Edits to a nanobody modelled against a Streptomyces ANTAR domain-containing protein

The starting design is a 114-residue nanobody (VHH) that lies against a largely helical surface of an ANTAR domain-containing protein from an unclassified Streptomyces. All structures are computed, and every statement about binding is a prediction from a modelled interface, not a measurement.

Target sequence: MQPDACEPQSAPDATEASEAQAALETEIARLRDSMGARAGIDQAVGVILTMGRMTPAEAWDVLREVSMRTDVTVRQVARQLVEYARSGELPRPVRDELERQVMRRGPDGR

Starting design: DVQLQESGGGLVQAGGSLRLSCAASGSLSGFDRVGWWRQAPGKEREFVARIKSNGSIELADSVKGRFTISIDSAENTLALQMNRLKPEDTAVYYCFAFDINAYWGQGTQVTVSS

Numbering runs sequentially along each chain, not by an antibody scheme. The binder's CDR1 and CDR2 face the charged target residues Arg92, Arg95, Asp96 and Glu99. Its CDR3 lies over target Met51, Tyr84, Ala85, Leu98, Glu99 and Met103, while framework residues Trp37, Arg45 and Trp104 extend the interface to target Pro107. Each variant is made from the current lead, initially the starting design, and compared with it.

1. R33K with Y103Q gives a far poorer predicted binder. In the lead, binder Arg33 packs against target Arg95 and forms salt bridges with Asp96 and Glu99, whereas binder Tyr103 only grazes target Arg53. Lysine keeps the charge but may bridge the acids less well than arginine's broad guanidinium group. The variant has no reliable placement, however, and neither edit can be singled out.

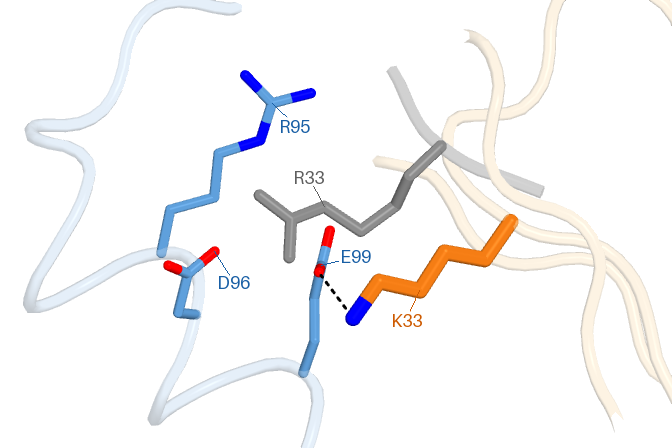
R33K near target Arg95, Asp96 and Glu99, with the old side chain gray, the new one orange and target residues blue. The close-ups each come from a single predicted structure, whose polar contacts are dashed; the discussion ignores those that don't recur across predictions.

2. With K52N and N101L, predicted affinity increases. Binder Asn52 gives up the lysine's salt bridge to target Asp96 but also removes a positive charge near target Arg92. In CDR3, Leu101 packs against target Thr50, which the asparagine only brushed. Less repulsion and better nonpolar contact could both contribute. This variant becomes the current lead.

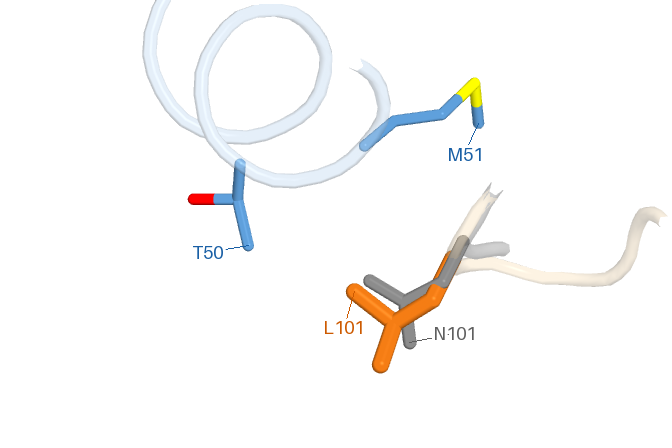
N101L beside target Thr50 and Met51.

3. D99Y makes the modelled interaction much weaker. Binder Asp99 hydrogen-bonds to target Tyr84 through its backbone, and the tyrosine variant cannot be positioned with confidence. A bulky ring may not fit this part of CDR3.

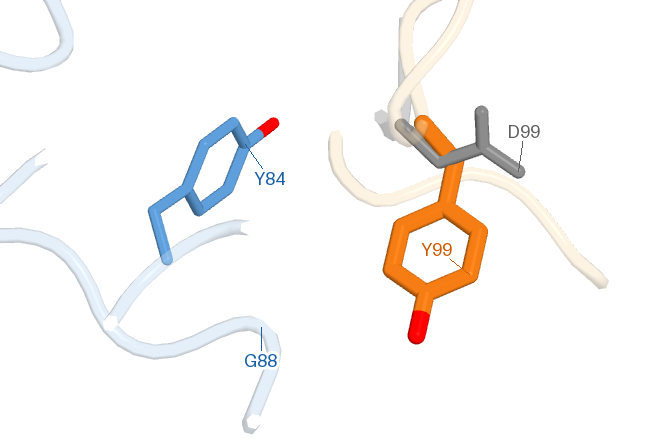
D99Y near target Tyr84 and Gly88.

4. The variant carrying D32W and R33Q is expected to be a much weaker binder. The pair strips CDR1 of the charges that link binder Asp32 to target Arg95, and binder Arg33 to target Asp96 and Glu99. No dependable pose emerges, so lost charge cannot be separated from the added bulk of tryptophan.

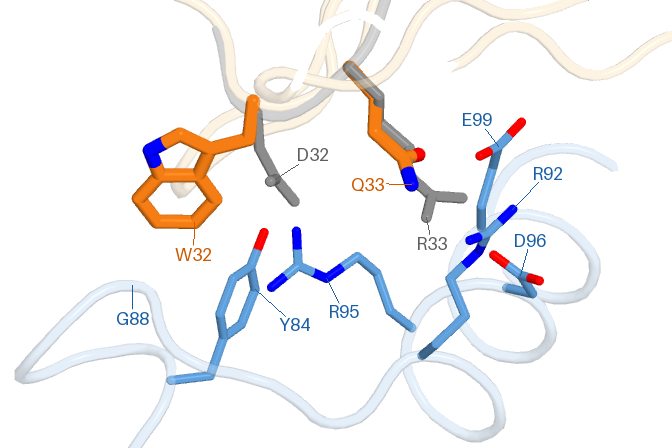
D32W and R33Q laid onto the lead's pose, with target Tyr84, Arg92, Arg95, Asp96 and Glu99 among the residues drawn.

5. D32N alone lowers predicted affinity. Binder Asp32 packs against target Arg95 and forms a salt bridge with it, while Asn32 makes only glancing contact with target Gly88 and Arg95. Since the two side chains are nearly the same size, the negative charge appears to be what matters.

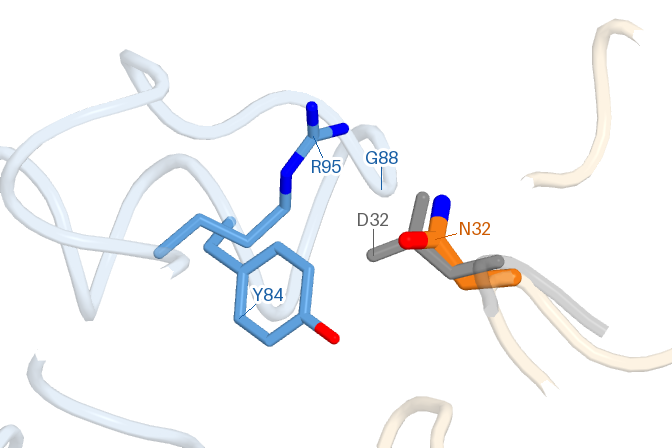
D32N beside target Tyr84, Gly88 and Arg95.

6. I57T leaves predicted affinity about the same. Neither side chain at this CDR2 position makes sustained contact with the target, consistent with the indifference to a more polar residue. The edit is not kept.

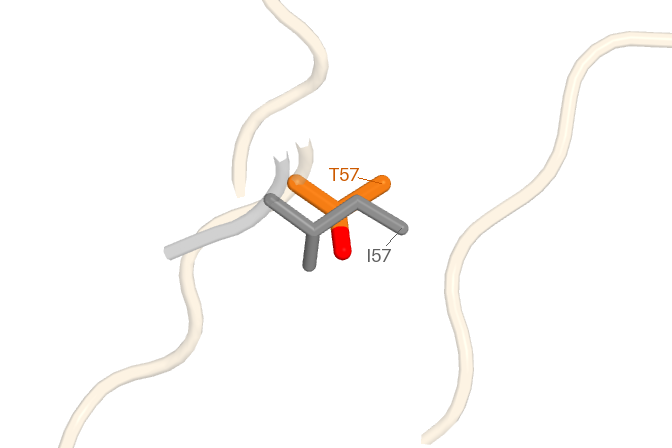
I57T, with no target residue close enough to be drawn.

7. After F96V, the modelled interaction gets weaker. Binder Phe96 packs against target Glu99 and Met103, but the smaller valine reaches only Met103. The hydrogen bond from binder Trp37 to target Glu99 also disappears, suggesting that a side chain this small unsettles the neighbouring contacts.

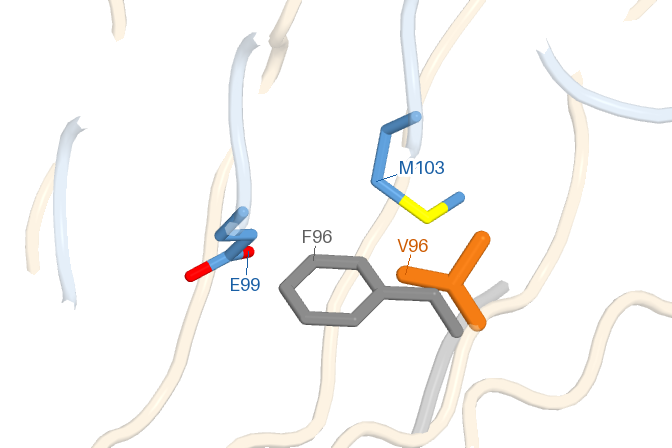
F96V against target Glu99 and Met103.

8. F96K with F98Y yields a much poorer predicted binder. Binder Phe98 in the lead rests on target Met51, Glu99 and Val102, next to the contact between binder Phe96 and target Met103. The edits bring a charge and a hydroxyl into this largely nonpolar patch. Either could be costly, and the variant's pose is too uncertain to tell.

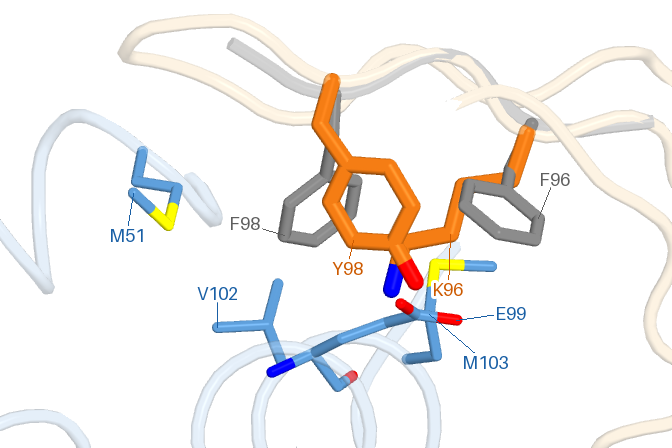
F96K and F98Y laid onto the lead's pose, by target Met51, Glu99, Val102 and Met103.

9. Predicted affinity falls sharply with D32Q and I100V. Glutamine removes the binder charge that pairs with target Arg95, and valine shortens the side chain that packs on target Tyr84 and Ala85. The model finds no trustworthy arrangement. The result agrees with D32N but does not test valine by itself.

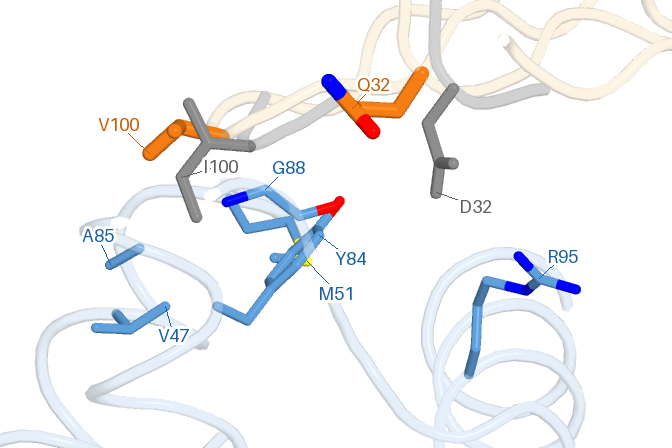
D32Q and I100V near target residues including Tyr84, Ala85 and Arg95.

10. Combining D32V and F98I greatly weakens the modelled interaction. Valine cannot form a salt bridge with target Arg95, and isoleucine offers target Met51 and Val102 a smaller, branched surface in place of a flat ring. These are possible causes only, since the variant has no well-defined position on the target.

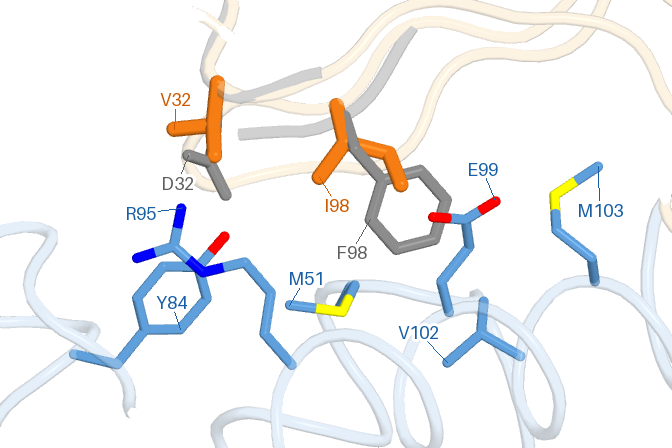
D32V and F98I laid onto the lead's pose, near target residues including Met51, Arg95, Glu99 and Val102.

11. D32T with L101I is also expected to bind far more weakly. Threonine is another uncharged replacement opposite target Arg95, while isoleucine shifts the branch point of the binder side chain lying on target Thr50. The pose is unresolved. Loss of the aspartate plausibly contributes, though isoleucine may share the cost.

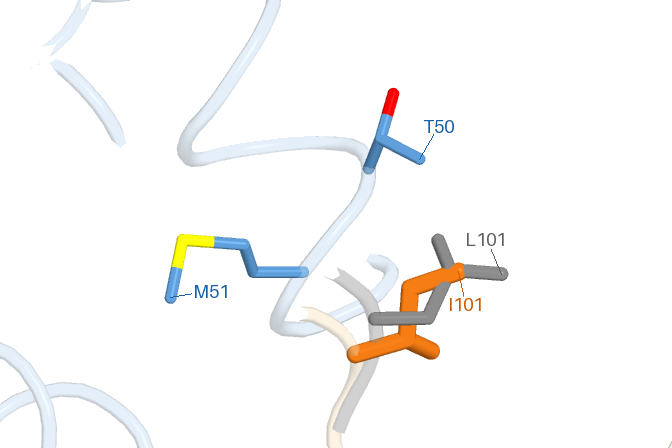
L101I beside target Thr50 and Met51.

12. With R50N and F98Y, predicted affinity decreases steeply. Binder Arg50 in the lead forms salt bridges with target Asp96 and Glu99, which a short, neutral asparagine cannot reproduce. Tyr98 again adds a hydroxyl near target Met51 and Val102. Both variants containing it fail to settle into a reliable pose, but each carries a second edit.

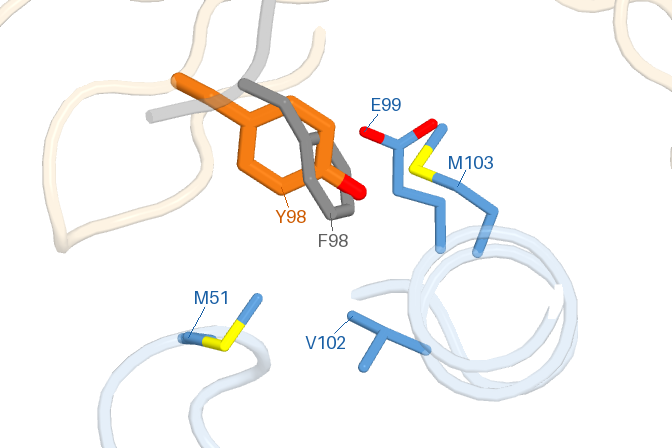
F98Y near target Met51, Glu99, Val102 and Met103.

13. F96I with D99N leaves the modelled interaction essentially unchanged. Binder Ile96 packs only on target Met103, and Asn99 retains the backbone hydrogen bond to target Tyr84. Binder Arg45 gains a salt bridge to target Asp108, while binder Glu44 loses one to target Arg104 and binder Trp104 loses its packing on Met103. Isoleucine may fill the site better than valine, or the other changes may offset a loss. Neither edit is carried forward.

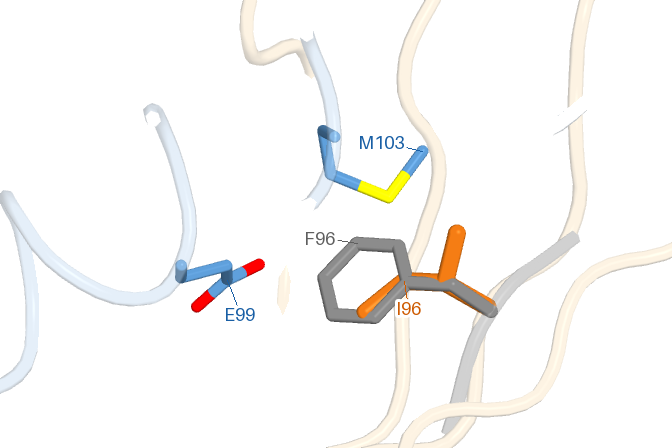
F96I against target Glu99 and Met103.

14. N54D with I100L gives a better predicted binder. Binder position 54 has no persistent target contact before or after, and Leu100 packs on target Tyr84 and Ala85 as isoleucine did. Binder Arg45 gains a hydrogen bond to the backbone of target Arg104, while binder Glu44 loses its salt bridge to that residue. These contacts do not clearly explain the gain. Both edits enter the current lead.

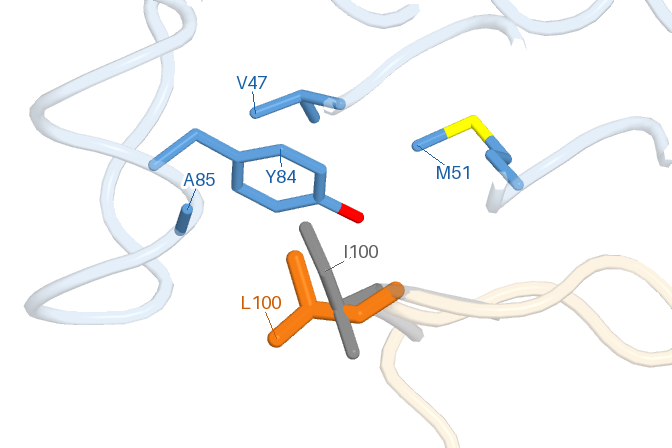
I100L near target Val47, Met51, Tyr84 and Ala85.

15. The modelled interaction weakens with L100F and L101I. Binder Phe100 reaches target Val47 in addition to Tyr84 and Ala85, and Ile101 still packs on target Thr50. Farther away, the Glu44 salt bridge returns, but binder Arg45 loses its hydrogen bond to target Arg104 and binder Tyr94 leaves target Pro107. The reshaped loop may shift the framework enough to outweigh the extra packing.

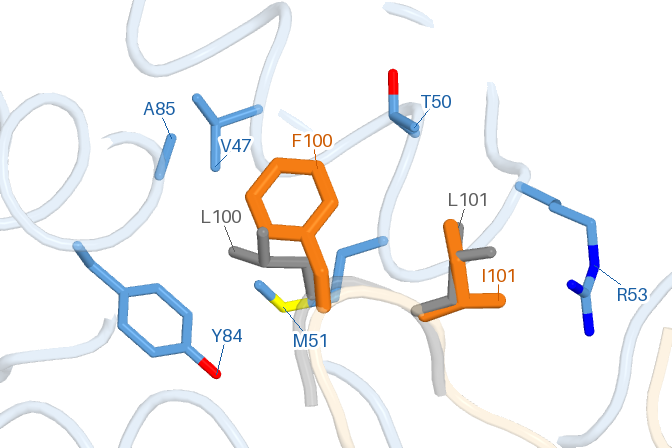
L100F and L101I near target residues including Val47, Thr50, Tyr84 and Ala85.

16. F96Y with F98E causes a large decrease in predicted affinity. Binder Tyr96 keeps its packing and adds a hydrogen bond to target Glu99. Binder Glu98 gains a salt bridge to target Arg95, but sits near the like-charged Glu99 and gives up the ring's packing on target Leu98 and Val102. Binder Arg45 also loses contacts with target Arg104 and Pro107. An acid in the nonpolar patch seems the likelier cause, although it is not tested alone.

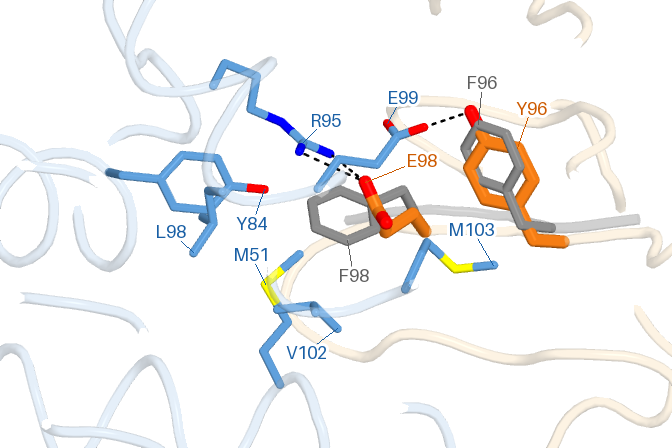
F96Y and F98E near target residues including Met51, Arg95, Leu98, Glu99, Val102 and Met103.

17. With D99G, the modelled interaction gets much stronger. Binder Gly99 only brushes target Met51 and Tyr84 and loses the backbone hydrogen bond to Tyr84. Binder Leu100 now makes such a bond instead, and binder Asp32 gains packing on Tyr84, although binder Arg50 comes near the like-charged target Arg92. Glycine's small size and flexibility may let the loops settle around Tyr84, which fits the poor result with tyrosine at position 99. This variant becomes the current lead.

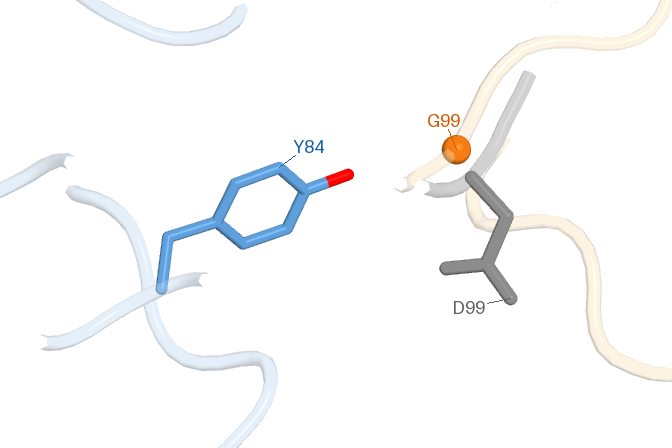
D99G beside target Tyr84.

18. E58D makes no appreciable difference to predicted affinity. Binder Asp58 preserves the salt bridge to target Arg92 and is no longer close to the like-charged target Asp96. Either acid appears to serve, and the lead retains glutamate.

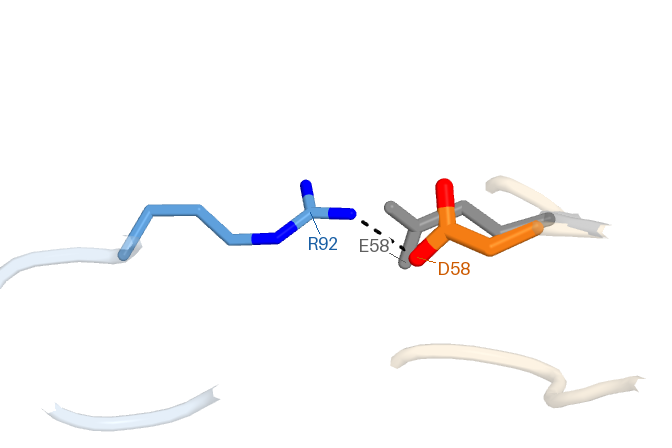
E58D beside target Arg92.

The best design overall is variant 17, which carries K52N, N54D, D99G, I100L and N101L. It has a confidently modelled interface and is expected to be a much stronger binder than the starting design.

Final design: DVQLQESGGGLVQAGGSLRLSCAASGSLSGFDRVGWWRQAPGKEREFVARINSDGSIELADSVKGRFTISIDSAENTLALQMNRLKPEDTAVYYCFAFGLLAYWGQGTQVTVSS

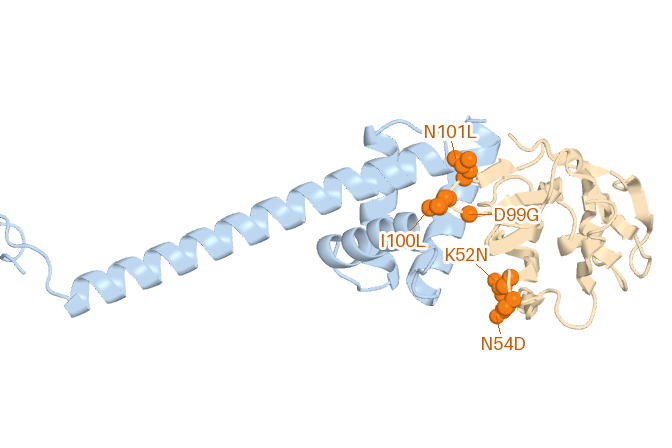
The whole final complex, with the target pale blue, the binder pale orange and side chains that differ from the start as orange spheres.

Against this target, the predictions favor matched charges beside a nonpolar centre. Binder Asp32 opposite target Arg95 is the best-supported charge pair, as every variant replacing it fares worse. Binder Arg33 and Arg50 serve target Asp96 and Glu99, though their replacements are tested only alongside other edits, and either acid at binder position 58 suits target Arg92. At the centre, the predictions favor a large hydrophobic residue at binder position 96 against target Met103, and phenylalanine at 98 against target Met51, Leu98 and Val102. Binder Trp37, Arg45, Tyr94 and Trp104 continue the interface along target Glu99 to Asp108.

Around target Tyr84, Ala85 and Thr50, the favored CDR3 has glycine at 99, the clearest single gain, followed by leucines at 100 and 101. The leucines arrive together with Asn52 and Asp54, so their individual value remains uncertain. The predictions argue against neutralizing binder position 32, placing bulk at 99 or shrinking 96 to valine, and, less directly, against charged or polar groups in the nonpolar centre.